# A minibinder at the surface of a bacterial protein-tyrosine-phosphatase

The starting design is a 68-residue minibinder that rests its first and fourth helices against a bacterial protein-tyrosine-phosphatase. All structures and binding effects described here are computed predictions, not measurements made at the bench.

Target sequence: MKKIVFVCLGNICRSPMAEFVMKSLTDQLKIESRATSSWEHGNPIHRGTQAIFKKYAISYDRNKTSQQISAADFADFDYVIGMDESNVRDLKRMAPEDFQHKIYQFEEESVPDPWYTGDFDQTYDLVLAGCKKWLERLDG

Starting design: QADYERMNNYELADYFVEAARGYVRAGAGFDAFYAALRRERPDLFAVFTRRHSEDDLRMVYEDFATQQ

Backbone model:
Amino acid sequence: MKKIVFVCLGNICRSPMAEFVMKSLTDQLKIESRATSSWEHGNPIHRGTQAIFKKYAISYDRNKTSQQISAADFADFDYVIGMDESNVRDLKRMAPEDFQHKIYQFEEESVPDPWYTGDFDQTYDLVLAGCKKWLERLDG
Amino acid sequence: QADYERMNNYELADYFVEAARGYVRAGAGFDAFYAALRRERPDLFAVFTRRHSEDDLRMVYEDFATQQ
Repeated sequence: MKKIVFVCLGNICRSPMAEFVMKSLTDQLKIESRATSSWEHGNPIHRGTQAIFKKYAISYDRNKTSQQISAADFADFDYVIGMDESNVRDLKRMAPEDFQHKIYQFEEESVPDPWYTGDFDQTYDLVLAGCKKWLERLDG
Repeated sequence: QADYERMNNYELADYFVEAARGYVRAGAGFDAFYAALRRERPDLFAVFTRRHSEDDLRMVYEDFATQQ
């Protein structure tokens, strides 16, 4: 079973959205999410992302909190997927050289951070489309 | 100023981004912003750096710059 981790700066908006959207599309993958920074450590999923889960009837772990990616995570996951180009840059700086090949960008264009834009619906549309593409890539 | 010390990390991120906004719009790198903040607003600098590593501050600054 392939193991994937979605990563954004804070692990409260984009990467938790990708985690639970992807989990709603498949049960054939181990799917988690992490942050590049420790800024939001221990904080719950952002209320805007929770509202998206309610709006589209997406099940999620209400007890999930922000967690910074660790050295063990780079070893354990097969795919480490940054939500934007700055996430990927930070991941490459953080990852041991042996695991650099595991780092990917979620989509050709960066997923905008709704923490700044306020537009969680736009983020959802992009995350759903990207998750479907990733599912095809990983299945096929 | 004392209110900064009582802020949760979410609120503090707002104040950090607001402090960074002019520098980001001017195309300044994080190092220039960081040095200027330390020199010109040592009170605010102390609040940010007590709670967050320089790396965390750089990541937030550069992420904000990418969103512009």

Helix 1 lies across the target's W39 and W115. Helix 4 runs from the target loop spanning T36 to W39 toward the target's E85 and Y116, so both helices share W39. Each trial mutates the incumbent, the best design so far, and is judged against it.

## The contact face of helix 4

Trial 1 makes D56Y. Binder D56 sits against target S38 and hydrogen bonds to its side chain and backbone. Predicted affinity for D56Y is severely compromised. The variant has no reliable pose, but tyrosine probably cannot reproduce the bonds of a short carboxylate.

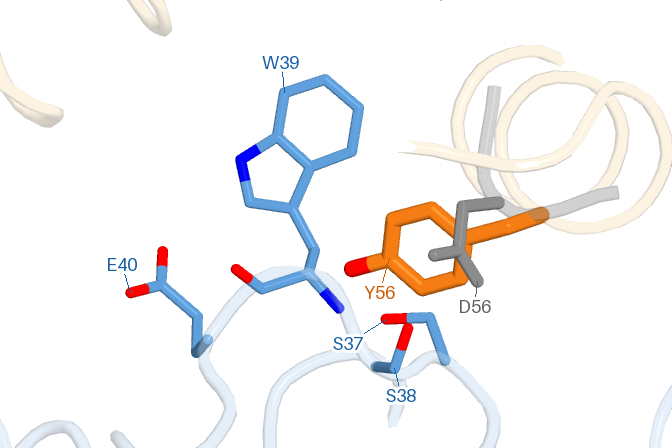
D56Y laid onto the earlier pose near target S38 and W39, with the old side chain gray, the new one orange and target residues blue. These views use one predicted model apiece and draw its polar contacts as dashes; only those that persist from model to model count as bonds in the text.

Trial 2 makes V60Y, replacing a valine that rests on target W39. The variant is predicted to perform worse than the incumbent. Its placement is uncertain, and the space beside W39 may be too tight for tyrosine.

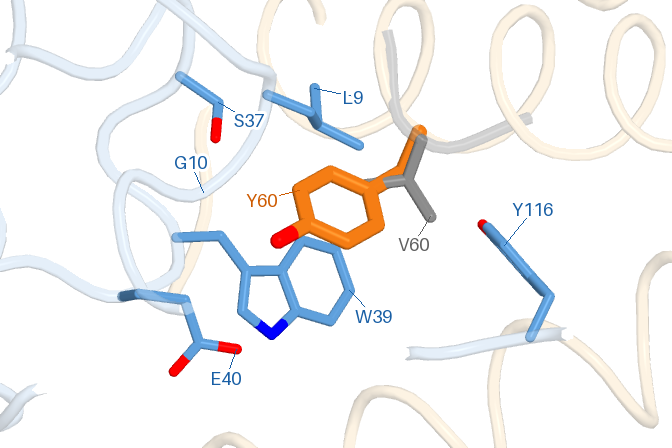
V60Y with target L9, W39 and Y116.

Trial 3 makes D63K. Binder D63 touches target L9 and hydrogen bonds to target S86 and Y116, close to the target's acidic D84 and D113. The modelled hold on the target is far looser, and no dependable pose emerges. Despite the nearby acids, lysine may be too long for this polar niche.

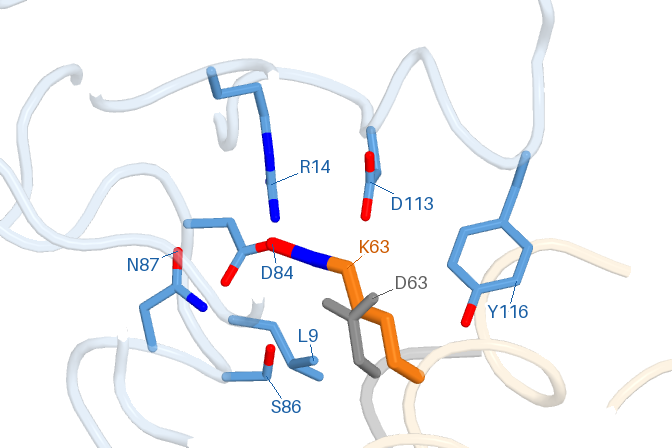
D63K among target D84, S86, D113 and Y116.

## Helix 1 and the target's tryptophans

Trial 4 makes V17I, where the valine leans on target W115. Engineered into the incumbent, the mutation roughly preserves predicted binding and is not kept. Isoleucine reaches target Y116 as well as W115, but the added contact seems to be worth little.

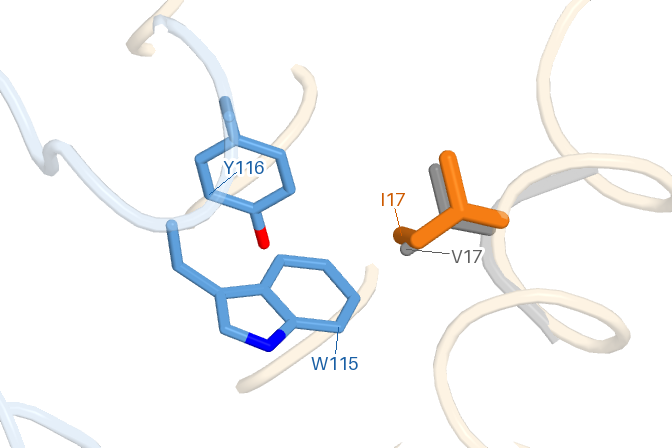
V17I beside target W115 and Y116.

Trial 5 makes L12F, at a leucine that only grazes target W39. Computed affinity is essentially unaltered, so the incumbent stays. Phenylalanine settles against W39, while binder N9 loses its hydrogen bonds to that residue and binder D14 leaves target W115. The gain and losses plausibly cancel.

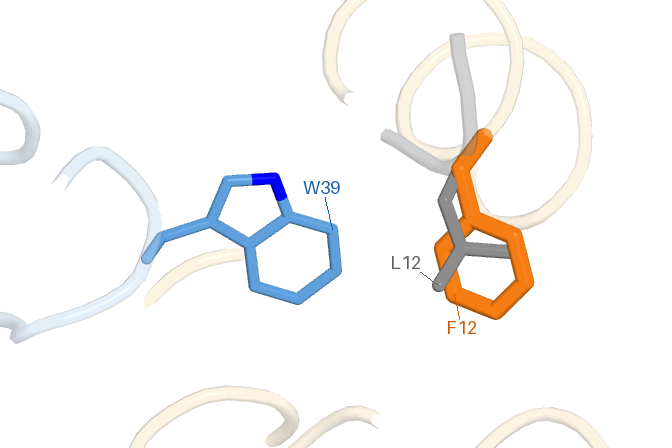
L12F beside target W39.

## Helix 4 and the loop before it

Trial 6 makes D56A, removing the carboxylate that bonds to target S38. The variant is expected to perform worse than the incumbent, and its pose is unresolved. Since a small replacement and a large one both hurt, the aspartate's hydrogen bonds probably matter in themselves.

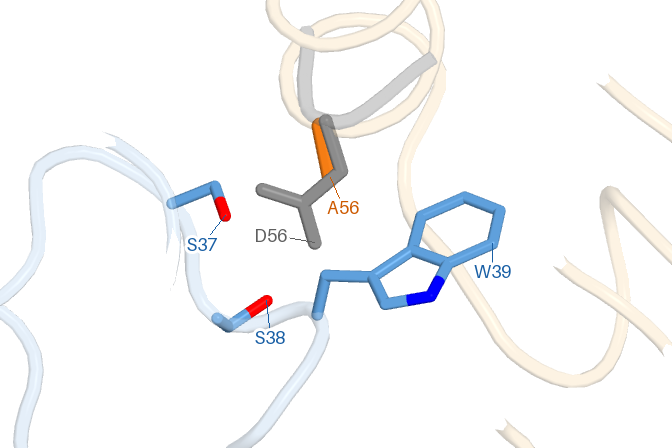
D56A with target S37, S38 and W39.

Trial 7 makes M59W, at a methionine nestled against target T36, S37 and D90. The predicted hold becomes far looser. There is no trustworthy pose to inspect, though tryptophan's fused rings may not fit where a flexible methionine does.

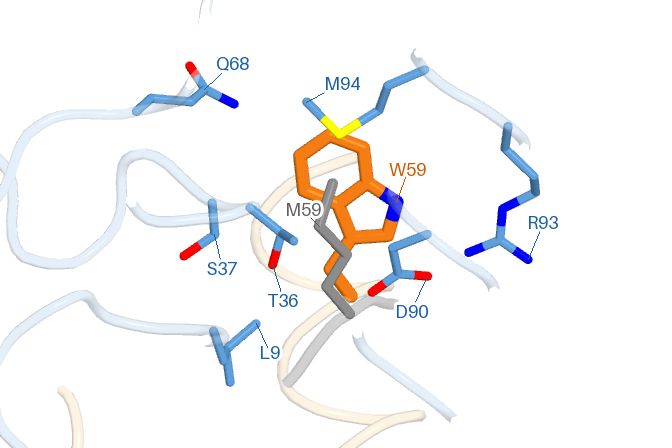
M59W among target T36, S37, D90 and M94.

Trial 8 pairs D55R with D56A. Binder D55 forms a salt bridge with target R93, and binder D56 bonds to target S38. Together the mutations greatly loosen predicted binding, leaving no clear pose. The drop exceeds that of D56A alone, suggesting an added cost from facing the target's R93 with another positive charge.

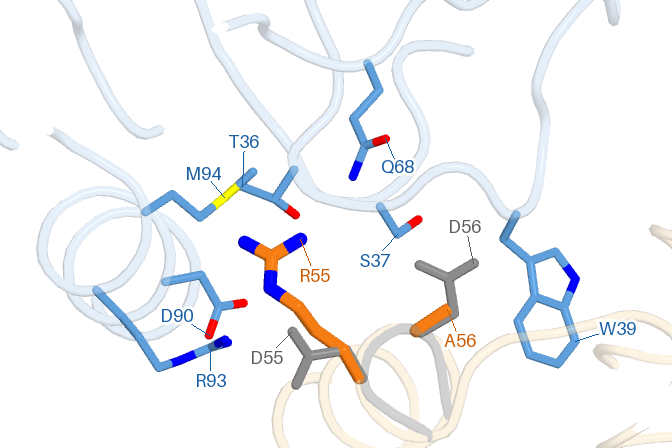
D55R and D56A laid onto the earlier pose, near target S37, W39 and R93.

Trial 9 makes M59Y, again replacing the methionine against target T36, S37 and D90. Predicted affinity is badly compromised, and the variant cannot be placed reliably. Tyrosine's hydroxyl-tipped ring may be too long or too polar for this spot.

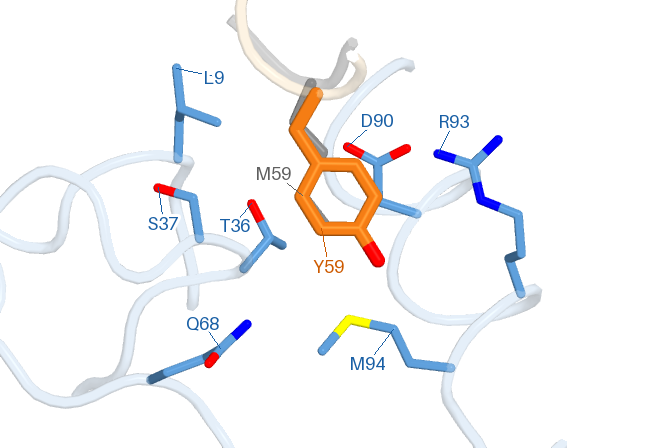
M59Y with target T36, S37, D90 and M94.

Trial 10 combines H52F and D63R. The binder's loop residue H52 touches target W39, while its D63 contacts target L9, S86 and Y116. The variant performs far worse than the incumbent in the prediction, with no settled pose. This echoes D63K and may reflect another long, positive side chain at that position, but H52F could also contribute.

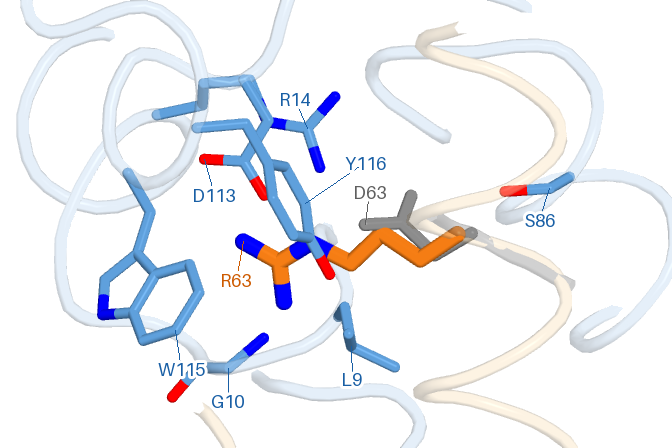
D63R laid onto the earlier pose, near target R14, S86, D113 and Y116.

## Around target W39

Trial 11 makes A13R in the incumbent, still the starting design. The alanine touches target W39 and W115. The modelled hold is tighter, and A13R is carried forward. Arginine keeps both contacts, forms a salt bridge with target D113, and touches and hydrogen bonds to target Y116. Its long stem and charged tip seem to suit these aromatic and acidic neighbors, outweighing binder D63's lost hydrogen bonds to target S86 and Y116.

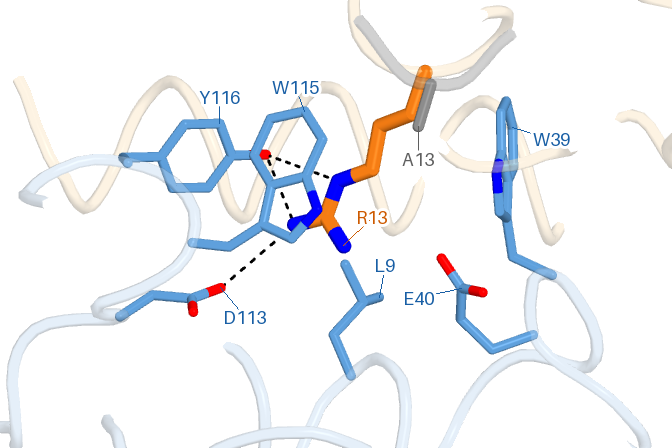
A13R among target W39, D113, W115 and Y116.

Trial 12 makes L57M, at a leucine resting on target W39. Built into the incumbent, it leaves predicted binding about the same and is not adopted. Methionine only brushes W39, while binder D56 gains a hydrogen bond to target S37, perhaps offsetting the loss.

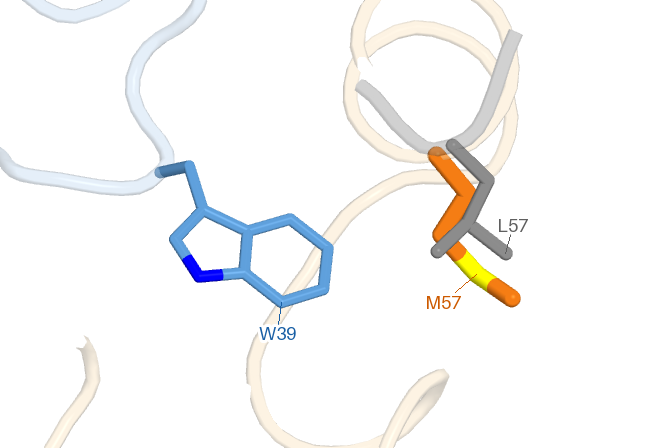
L57M beside target W39.

## The patches near target D90 and Y116

Trial 13 combines M59Y and D63N. Binder M59 lies against target T36, S37 and D90. Binder D63, still near target L9, D84 and D113, now forms a salt bridge with target R14. Computed affinity for the pair is severely compromised, and the pose is uncertain. Asparagine cannot keep that salt bridge, although M59Y alone might explain the drop.

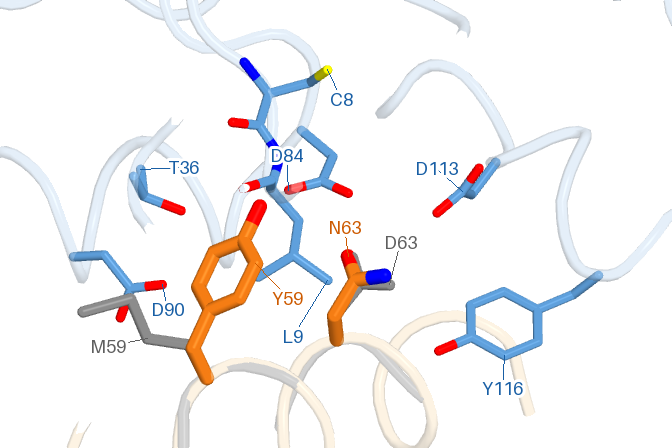
M59Y and D63N laid onto the earlier pose, near target L9, T36, D90 and D113.

Trial 14 makes M59Y by itself, with A13R in place, at the methionine touching target T36, S37 and D90. The variant is predicted to perform far worse than the incumbent. Tyrosine keeps those neighbors, binder D56 and D63 gain hydrogen bonds to target S37 and Y116 respectively, and binder Q67 stops resting on target D113. These contacts do not explain so large a loss.

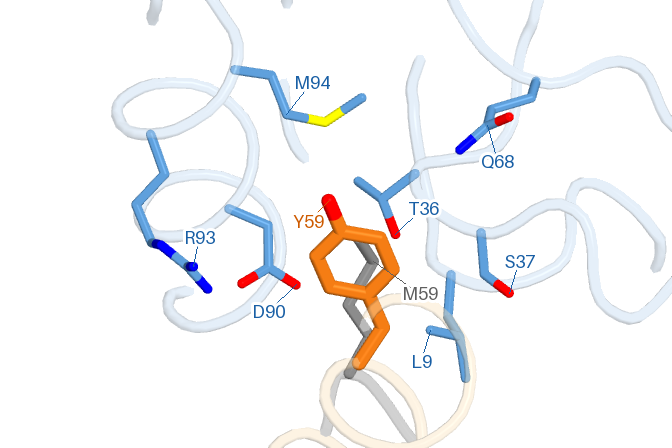
M59Y against target T36, S37 and D90.

Trial 15 makes V17W, at a valine that now leans on target Y116. The expected hold is looser. Tryptophan finds no lasting target contact, binder D63 loses its salt bridge to target R14, and binder Q67 lets go of target D113. Binder E62 and D63 gain links to target R93 and Y116 respectively, but the bulky ring probably unsettles a region that tolerates isoleucine.

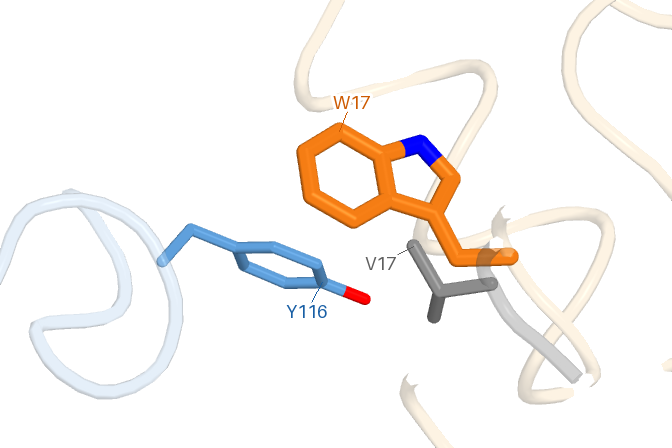
V17W near target Y116.

Trial 16 makes M59S, shortening the side chain that lies against target T36, S37 and D90. Introduced into the incumbent, the mutation sharply loosens predicted binding. Serine hydrogen bonds to target D90 but gives up the packing, which suggests that nonpolar filling matters more here than a polar bond.

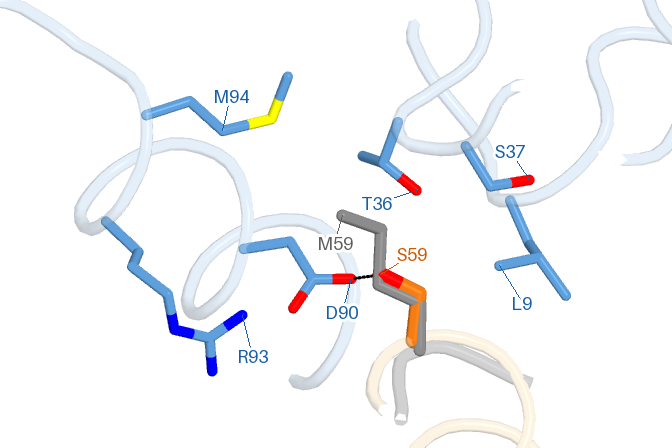
M59S with target T36, S37 and D90.

## Along both contact helices

Trial 17 makes D14K, at an aspartate lying against target W115. Predicted affinity is improved, and D14K joins A13R in the incumbent. Lysine keeps that contact. Binder R13 gains a salt bridge to target E40, binder V17 returns to target W115, and binder D56 bonds to target S37, while binder Q67 loses its packing against target D113. A positive side chain probably suits tryptophan's electron-rich ring better than a carboxylate does.

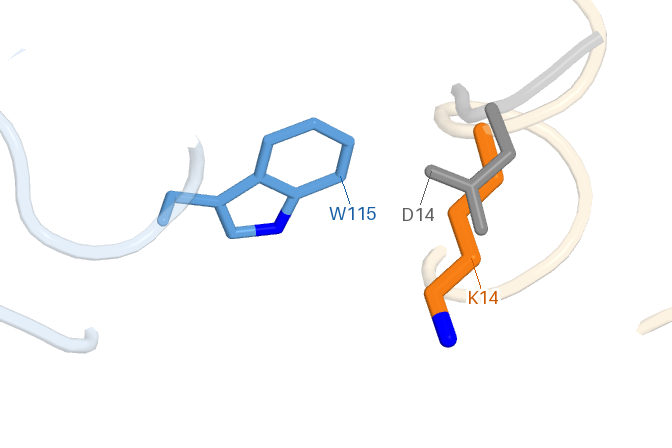
D14K beside target W115.

Trial 18 makes Q67R. The glutamine hydrogen bonds to target D84 and the backbone of target D113, and touches target Y116. The variant is predicted to perform better than the incumbent and replaces it. Arginine stays on Y116 and forms a salt bridge with D84, which likely outweighs its closeness to the target's positive R14.

Other contacts shift too. Binder E62 gains a salt bridge to target R93, binder T66 bonds to target R89, and the backbone of binder Y10 bonds to target E40. Meanwhile Y10 loses its hydrogen bond to target H46, and binder R13 loses its polar links to target E40 and Y116.

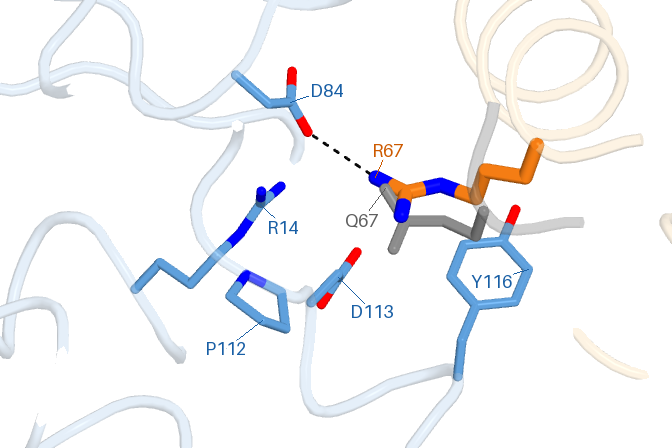
Q67R among target R14, D84, D113 and Y116.

Trial 19 combines A2P and M59F. Binder A2 sits in a loop without persistent target contact, and binder M59 now touches target T36, S37, D90 and M94. The computed hold is tighter, and both mutations are kept. Proline makes no stable contact either, while phenylalanine retains all of methionine's neighbors. Binder D56 gains contact with target W39 and loses its bond to the side chain of target S38, and binder T66 meets target S86. A ring without tyrosine's hydroxyl or tryptophan's width may fill the site well, but neither mutation is tested alone, so the credit cannot be assigned.

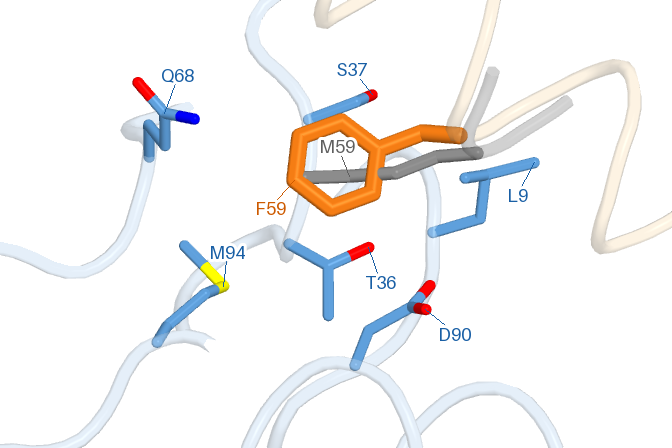
M59F against target T36, S37, D90 and M94.

## The interface as a whole

The best design of the series carries A2P, A13R, D14K, M59F and Q67R. It is predicted to bind far better than the start, and its interface is modelled with confidence.

Final design: QPDYERMNNYELRKYFVEAARGYVRAGAGFDAFYAALRRERPDLFAVFTRRHSEDDLRFVYEDFATRQ

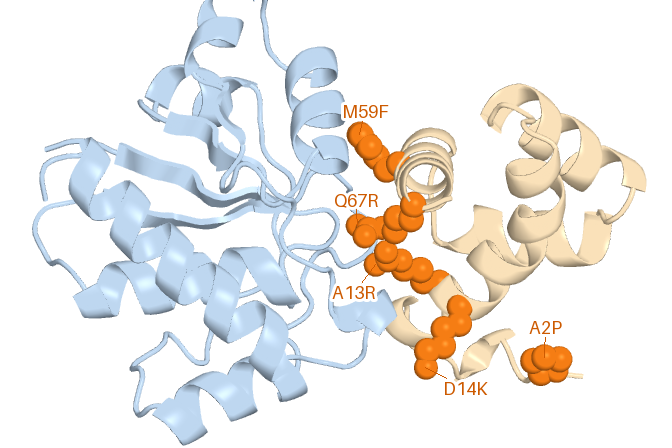
The final complex, with the target pale blue, the binder pale orange and side chains that differ from the start as orange spheres.

The predictions favor a binder that covers the target's aromatic residues. Binder F16, H52, L57 and V60 surround target W39, with binder N9 adding hydrogen bonds. Binder Y10 and V17 cover target W115, and binder F64 meets target Y116. Modest aliphatic side chains are preferred at binder positions 17 and 60, where tryptophan and tyrosine respectively weaken predicted binding.

Positive charge is favored at particular binder sites: arginine at 13 between the target's tryptophans and reaching its D113, lysine at 14 on target W115, and arginine at 67 beside target D84. Nearby acids alone are a poor guide, since every variant that replaces binder D63, including those with lysine or arginine, fares far worse.

In the rest of helix 4, the predictions favor aspartate at 56, bonded to the backbone of target S38, over alanine or tyrosine. At 59 they favor a substantial nonpolar side chain, either methionine or phenylalanine (seen only alongside A2P), and argue against serine, tyrosine and tryptophan.